# Fitting a nanobody to a bacterial SCP2 domain

The site on this bacterial SCP2 domain-containing protein posed a problem of mixed chemistry. Flexible methionines and flat phenylalanine rings lay beside glutamines and a lysine, so a binder had to cover oily surface without stranding polar groups away from water.

Target sequence: MATFNDLKSGLETAFVPEGAEGVEATIQINIEDLTNFYVDINDGNLTVEEGEHADPGLTLTFDSQETMEKVFSGDQQAAMGAFMQGKVKFSGDMGLGQKLGSVFKAPE

Starting nanobody sequence: EVQLVESGGGLVQPGGSLTLSCAASGSISDFYILAWYRQAPGKKRELVAGIITFLPPSYMDSVKGRFTISRDNAKNSVYLQMNSLRAEDTAVYYCAAIRADPSDPWKELLYWGQGTLVTVSS

Modelled complex:
Amino acid sequence: MATFNDLKSGLETAFVPEGAEGVEATIQINIEDLTNFYVDINDGNLTVEEGEHADPGLTLTFDSQETMEKVFSGDQQAAMGAFMQGKVKFSGDMGLGQKLGSVFKAPE
Amino acid sequence: EVQLVESGGGLVQPGGSLTLSCAASGSISDFYILAWYRQAPGKKRELVAGIITFLPPSYMDSVKGRFTISRDNAKNSVYLQMNSLRAEDTAVYYCAAIRADPSDPWKELLYWGQGTLVTVSS
């Protein structure tokens, strides 16, 4: 069972500062059975805080930790299935999505 | 109110290639899921390839290295390039897309096309 501190540590480990150059984004991550937190990326710098941001650029809501793990596991078929089943909801600026593809490396 | 119309299906020999197109009646720039599914006779519809906005494209195992999904926002179109086709790829191919409801961004709208038939036969 992951905690917020486990999630934060994982994001810090996966973060690729070179991939975040010129990126400014605040992403709200809600995991309904676990925790809500937000990720702030500012030109190669990462901040991860538990709670809700007042004005995030993007919001991802997962119905469970299991769903979140599937989406970020590198198993893209499972990720697509979760979206098609409505287990993940996405709101906000679609243009930020492409910029985020280089910001974190896939977990192993 | 977005309509998806597939085209490019047809009869092709094994080892051949086809490009499927999915034309949207409106902008696809705000869609966060674009996908191709297929359904062979007597089988369930299965995901072939998909794009999630913030993730790399995904493919079912049997088509990896042979099929490529892409999008062209300027033309409001999604494509499936199919190479090295096999008899097992014979199916009706469907375009699918998801975006947020314009009236409520926390609700999702799922759209399907009518399908285009691909037959791979010697």

All structures and binding effects described here were computed, and none was measured. Each mutant was compared with the working design, the best sequence up to that point. Numbering runs sequentially along each chain and follows no antibody scheme.

## The CDR2 and CDR3 loops

The first mutant had glycine in place of Thr53 in CDR2 and leucine in place of Pro105 in CDR3. Thr53 had rested on the target's Gly97, while Pro105 had grazed its Phe90 and Ser91. What followed for predicted binding was impairment. The mutant could not be placed reliably on the target, so contacts offered no explanation, and neither swap could be blamed alone.

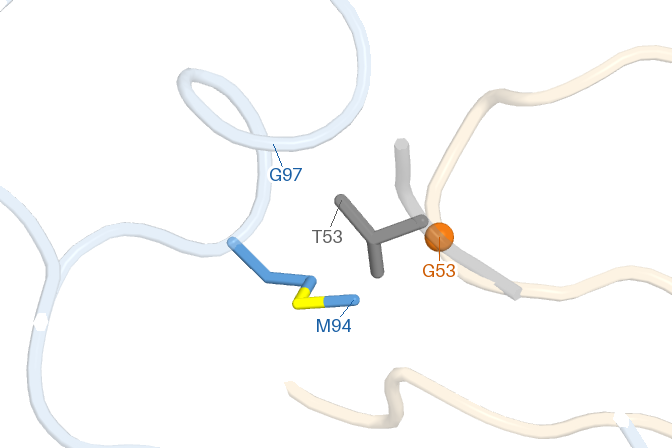
Glycine (orange) in place of Thr53 (gray), with the target's Met94 and Gly97 in blue. Each close-up shows one of several predicted models, with close polar atoms joined by dashes; some don't hold up in repeat predictions, and the text doesn't count them.

Next came isoleucine in place of Thr53, again opposite the target's Gly97. What this did to predicted binding was improve it greatly, and the mutant became the working design. Ile53 reached the target's Phe90, Met94 and Gln98 as well as Gly97, while the binder's Leu55 and Pro56 gained contact with the target's Pro107 and Ala106, respectively. A larger, nonpolar side chain probably filled space that threonine had left open.

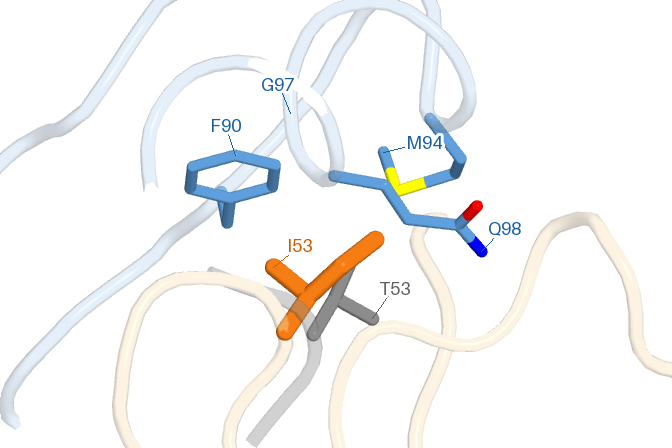
Isoleucine in place of Thr53, with the target's Phe90, Met94, Gly97 and Gln98.

Tyrosine in place of Pro105 altered a residue that only brushed the target's Ser91. This sequence was predicted to bind far more loosely. Tyrosine settled against Ser91, but CDR2 lost its contacts with the target's Ala106 and Pro107. Proline may have maintained a useful CDR3 shape, which would also fit the mutant with leucine here.

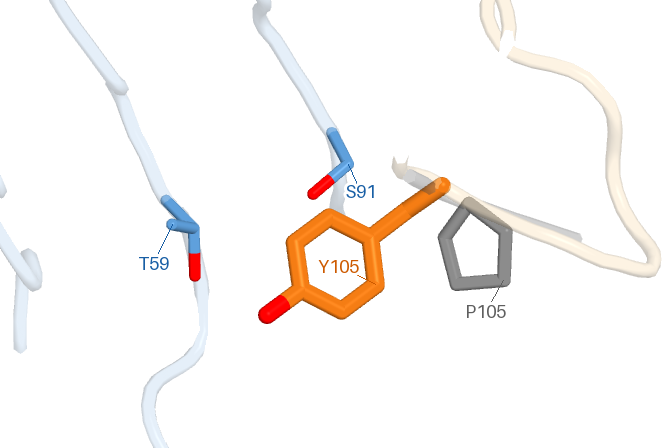
Tyrosine in place of Pro105, with the target's Thr59 and Ser91.

## CDR1 and the flank of CDR2

One mutant combined valine in place of Ala35, which lay against the target's Met80, with leucine in place of Pro57, which skimmed its Gln76. I'd call the pair a loser for predicted binding. Val35 added contact with the target's Met84 and Leu57 stayed peripheral, but CDR2 lost contact with the target's Gly97, Ala106 and Pro107. Valine's bulk may have shifted the binder, though neither swap was tested alone.

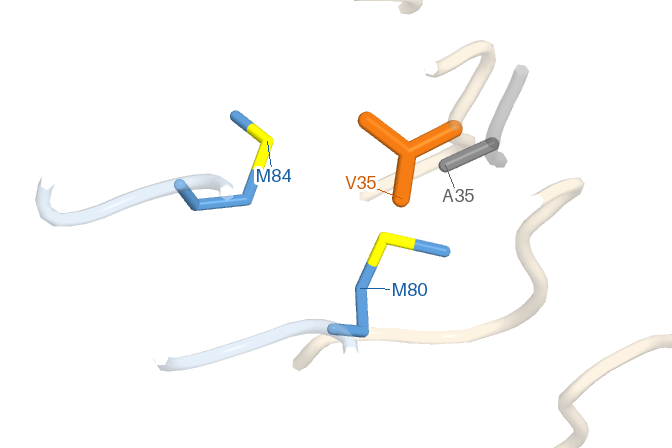
Valine in place of Ala35, with the target's Met80 and Met84.

The binder was then changed by phenylalanine in place of Tyr32, a CDR1 residue nestled against the target's Phe83, Phe90 and Met94. Weaker predicted binding followed. The ring kept those partners, and the binder's Glu108 gained contact with the target's Lys89. Tyrosine's hydroxyl seemed to matter, although the contacts did not show why.

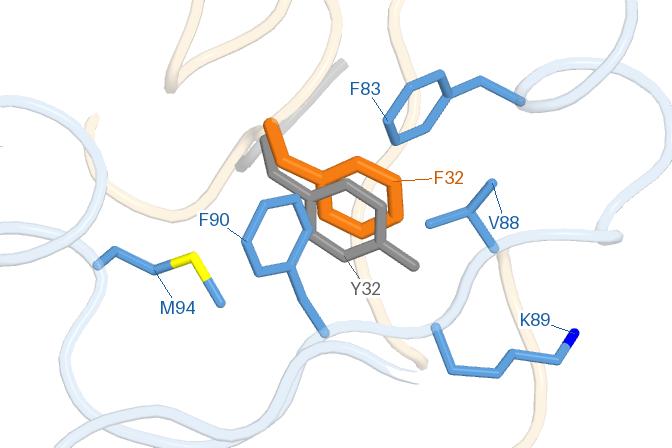
Phenylalanine in place of Tyr32, with the target's Phe83, Val88, Lys89, Phe90 and Met94.

Glycine in place of Ser58 removed a CDR2 side chain from a residue that leaned on the target's Gln76 and shared a backbone hydrogen bond with it. The swap improved modelled binding and was carried forward. Gly58 hardly met Gln76, and Ile53 left the target's Gly97, but the binder's Tyr37 and Leu55 gained the target's Met80 and Phe72, respectively. Glycine's small size and flexibility perhaps let nearby hydrophobic groups seat better.

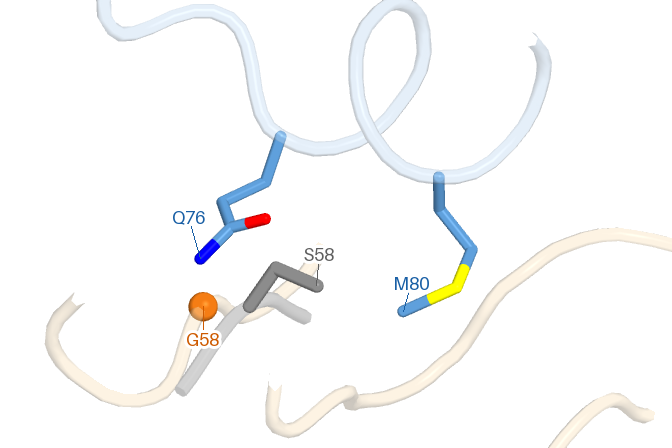
Glycine in place of Ser58, with the target's Gln76 and Met80.

Valine in place of Ile33 shortened a CDR1 side chain lying on the target's Met80 and Phe83. The sequence was predicted to bind about as tightly as before, and Ile33 stayed. Valine kept both partners, suggesting that isoleucine's extra carbon added little.

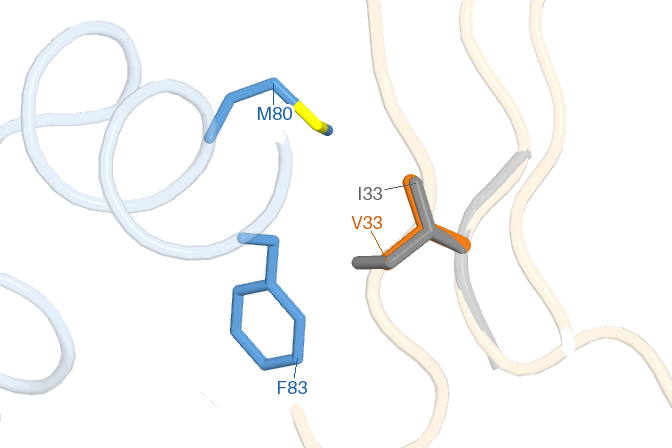
Valine in place of Ile33, with the target's Met80 and Phe83.

Isoleucine in place of Tyr32 exchanged the ring facing the target's Phe83, Phe90 and Met94 for a branched chain. I'd count this swap a loss for computed binding. Those partners remained and CDR2 gained contacts, but the framework's Tyr37 and Trp112 parted from the target's Met80 and Met84, respectively. Since phenylalanine also fell short, hydrophobicity alone was apparently insufficient here.

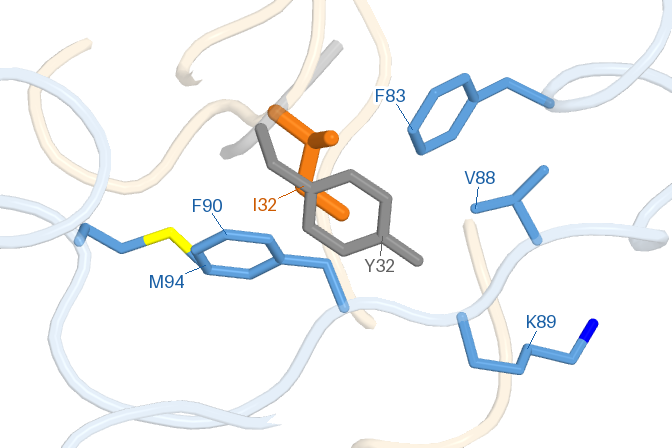
Isoleucine in place of Tyr32, with the target's Phe83, Val88, Lys89, Phe90 and Met94.

## The rim near the target's Lys89

The next mutant carried isoleucine in place of Pro57, which had no lasting target contact, and asparagine in place of Trp106, a CDR3 residue grazing the target's Thr59, Thr61 and Lys89. What followed was enhanced predicted binding, and both swaps joined the working design. Ile57 and Asn106 only brushed the target's Gln76 and Lys89, respectively, and Pro56 lost the target's Ala106. These contacts did not explain the gain. Freeing the backbone or removing a poorly buried ring might have helped, but the effects were not separated.

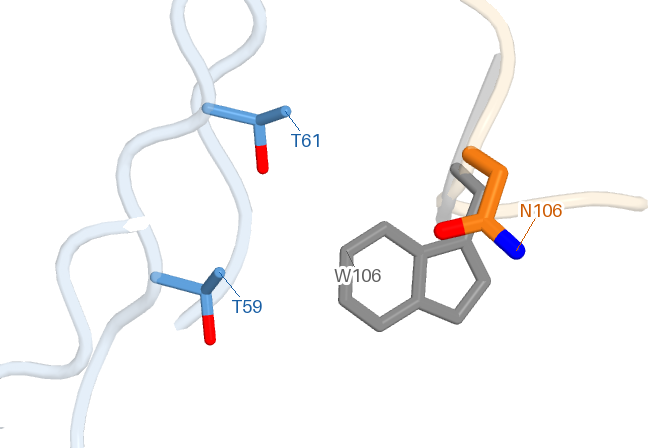
Asparagine in place of Trp106, with the target's Thr59 and Thr61.

Valine in place of Ile33, over the target's Met80 and Phe83, was then paired with aspartate in place of Asn106, at the edge of its Lys89. What this did to predicted binding was essentially nothing, and neither swap was kept. Contacts were unchanged, and aspartate probably sat too loosely beside the lysine to profit from its opposite charge.

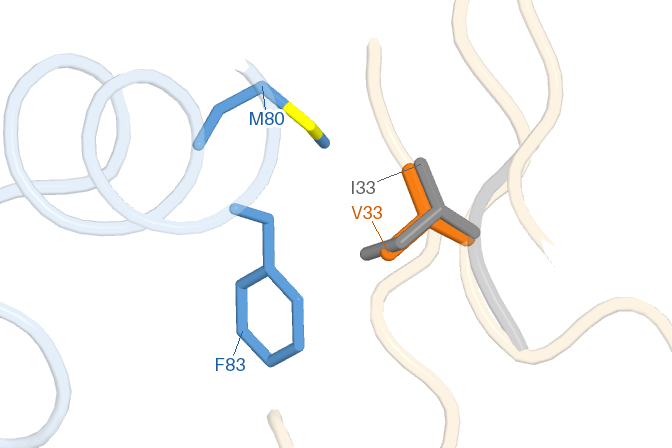
Valine in place of Ile33, shown with the target's Met80 and Phe83.

## The tip of CDR2

Leucine in place of Ile53 came together with tryptophan in place of Leu55. Ile53 had touched the target's Phe90, Met94 and Gln98, and Leu55 its Phe72. This sequence bound far more loosely in the prediction. Trp55 spread across the target's Val71, Phe72 and Pro107, but Leu53 met only its Gly97 and Gln98. The binder's Phe54 lost the target's Leu60, and some framework contacts disappeared, although CDR3 gained hydrogen bonds. The bulky indole may have pushed the loop out of position.

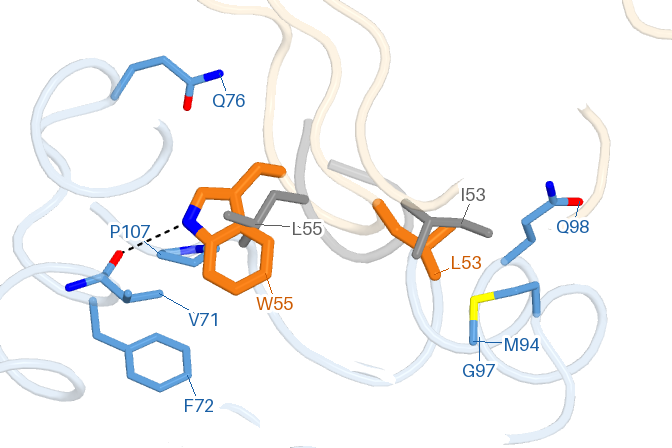
Leucine in place of Ile53 and tryptophan in place of Leu55, with target residues including Val71, Phe72, Met94, Gln98 and Pro107.

Leucine in place of Phe54 removed a ring surrounded by the target's Leu60, Val71, Phe72, Phe83, Phe90 and Leu100. I'd call it a loser for modelled binding. Leucine reached only the target's Gly97 and Leu100. The framework's Tyr37 also left the target's Met80, and Leu47 lost its backbone hydrogen bond to the target's Gln77. The pocket probably needed the reach and flat face of an aromatic ring.

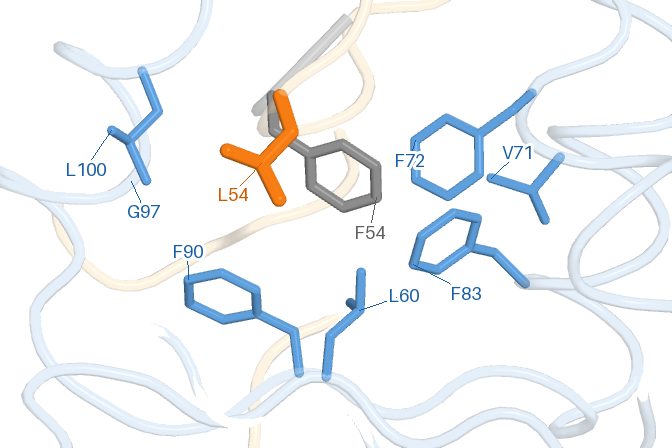
Leucine in place of Phe54, with the target's Leu60, Val71, Phe72, Phe83, Phe90, Gly97 and Leu100.

The binder was next changed solely by leucine in place of Ile53, facing the target's Phe90, Met94 and Gln98. No net effect on predicted binding followed, so isoleucine stayed. Leucine retained those partners and added the target's Gly97. Either isomer seemed to fit, which pointed to Trp55, alone or in combination, as the trouble in the earlier pair.

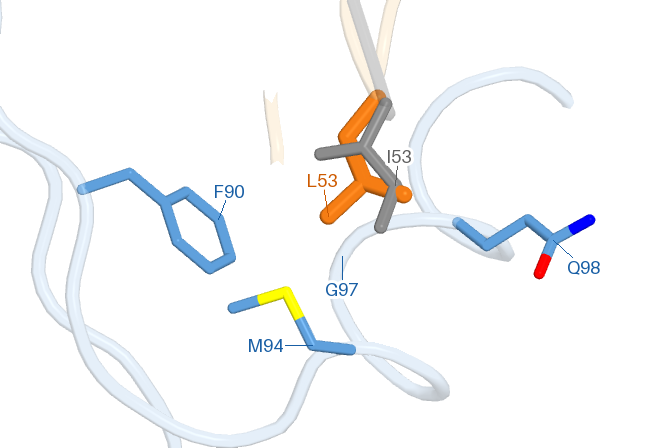
Leucine in place of Ile53, with the target's Phe90, Met94, Gly97 and Gln98.

## Around the target's methionines and back to the rim

Valine in place of Ile33 was also combined with leucine in place of Ile98 in CDR3. Ile33 had covered the target's Met80 and Phe83, and Ile98 its Phe83 and Met84. The pair did essentially nothing to computed binding and was set aside. Val33 kept its partners while Leu98 held only Phe83, suggesting some tolerance among similar aliphatic side chains.

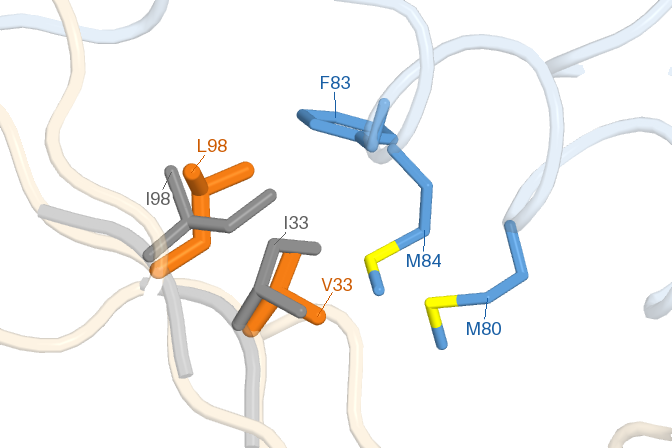
Valine in place of Ile33 and leucine in place of Ile98, with the target's Met80, Phe83 and Met84.

Arginine in place of Leu110 put a charge where CDR3 rested on the target's Met84. The sequence was expected to bind with about the same tightness, and leucine was retained. Arginine still lay against Met84, plausibly using its hydrocarbon stem while its charged tip stayed in water.

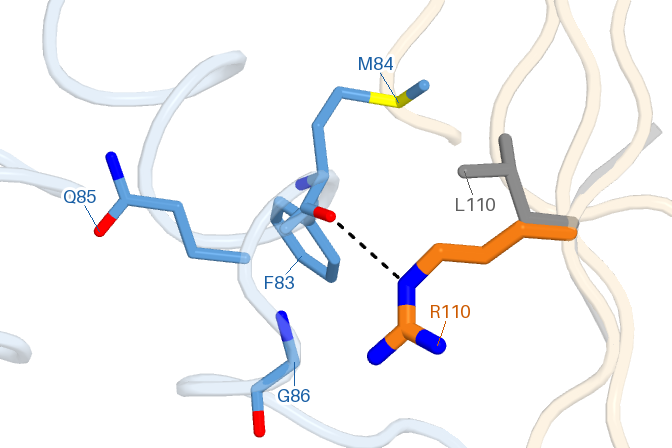
Arginine in place of Leu110, with the target's Phe83, Met84, Gln85 and Gly86.

Asparagine in place of Asp30 removed a charge from a CDR1 residue that skimmed the target's Met94. I'd call the swap neutral for predicted binding, and it was not adopted. Asparagine made the same glancing contact, so this position probably contributed little.

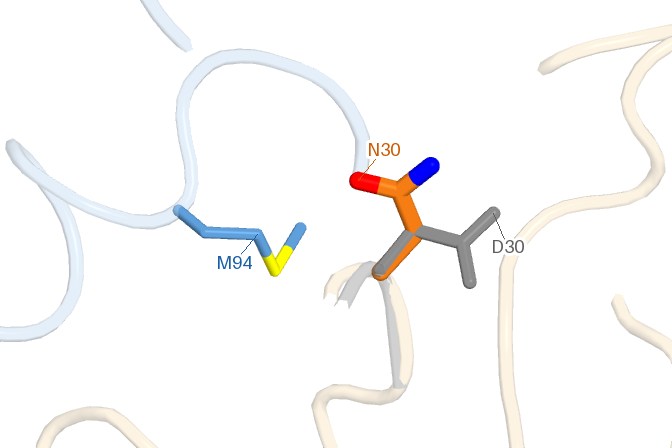
Asparagine in place of Asp30, with the target's Met94.

Lysine in place of Asn106 changed the binder where it lightly met the target's Lys89. What followed for modelled binding was no real change, and asparagine stayed. The contact remained marginal. With neutral, negative and positive residues faring alike, this side chain likely faced mostly water.

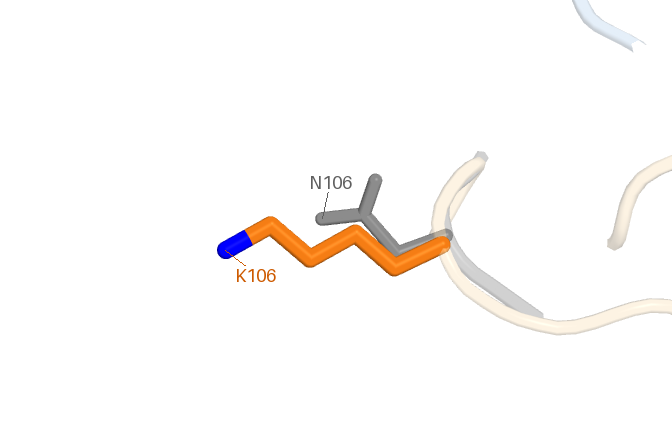
Lysine in place of Asn106, with no target residue near enough to be drawn.

Lysine in place of Ala96 lengthened a residue at the base of CDR3 that scarcely reached the target's Met84. What it did to predicted binding was reduce it. Lysine pressed against Met84 and CDR2 gained contacts, but the binder's Ala35 lost the target's Met80, and Tyr37 lost both methionines. The long, charged chain probably crowded its neighbours off this helix.

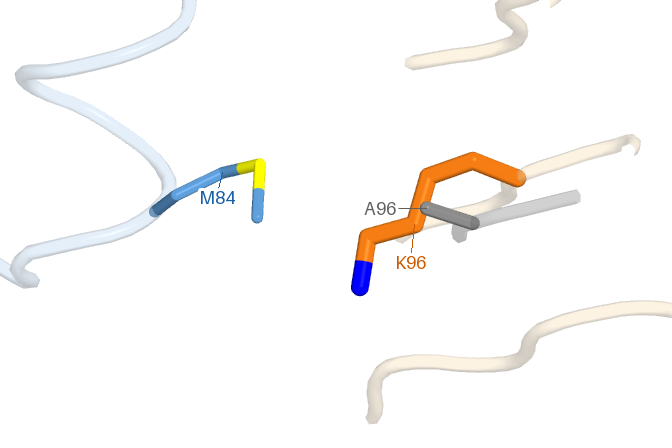
Lysine in place of Ala96, with the target's Met84.

## The whole interface

The best design carried isoleucine in place of Thr53, isoleucine in place of Pro57, glycine in place of Ser58 and asparagine in place of Trp106. It was predicted to bind far better than the start, and its interface was modelled with confidence.

Final sequence: EVQLVESGGGLVQPGGSLTLSCAASGSISDFYILAWYRQAPGKKRELVAGIIIFLPIGYMDSVKGRFTISRDNAKNSVYLQMNSLRAEDTAVYYCAAIRADPSDPNKELLYWGQGTLVTVSS

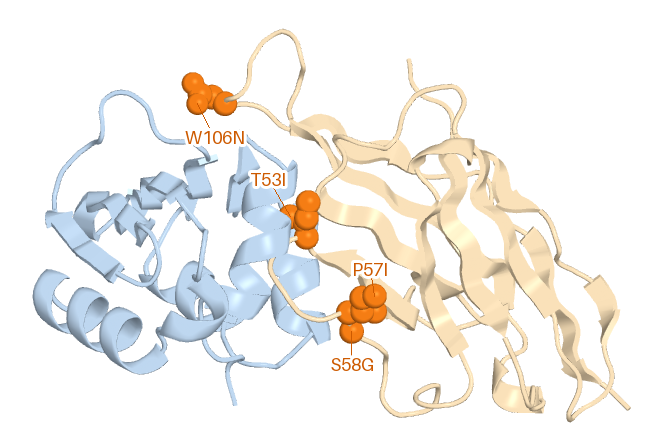
The final complex, with the target in pale blue, the binder in pale orange and side chains that differ from the start as orange spheres.

The predictions favored a hydrophobic CDR2 tip, with the binder's Phe54 in the phenylalanine-lined pocket and isoleucine or leucine at position 53 against the target's Phe90 and Met94. In CDR1, they preferred tyrosine at 32 and accepted isoleucine or valine at 33. The binder's Ala35, Tyr37, Leu47, Ile98, Leu110 and Trp112 covered the helix bearing the target's Met80 and Met84. Around this core lay backbone hydrogen bonds to the target's Gln76 and Gln77 and a salt bridge from the binder's Glu108 to the target's Lys89.

Elsewhere in the binder, the predictions favored glycine at 58, proline at 105, and Ile57 together with a polar residue at 106, while the charge changes tried at 30, 106 and 110 mattered little. They argued against shrinking Phe54 to leucine, against lysine at 96 and, from paired swaps only, against tryptophan at 55 and valine at 35. Added bulk appeared to pay where it filled open hydrophobic space, and to cost where it displaced neighbours that already fitted.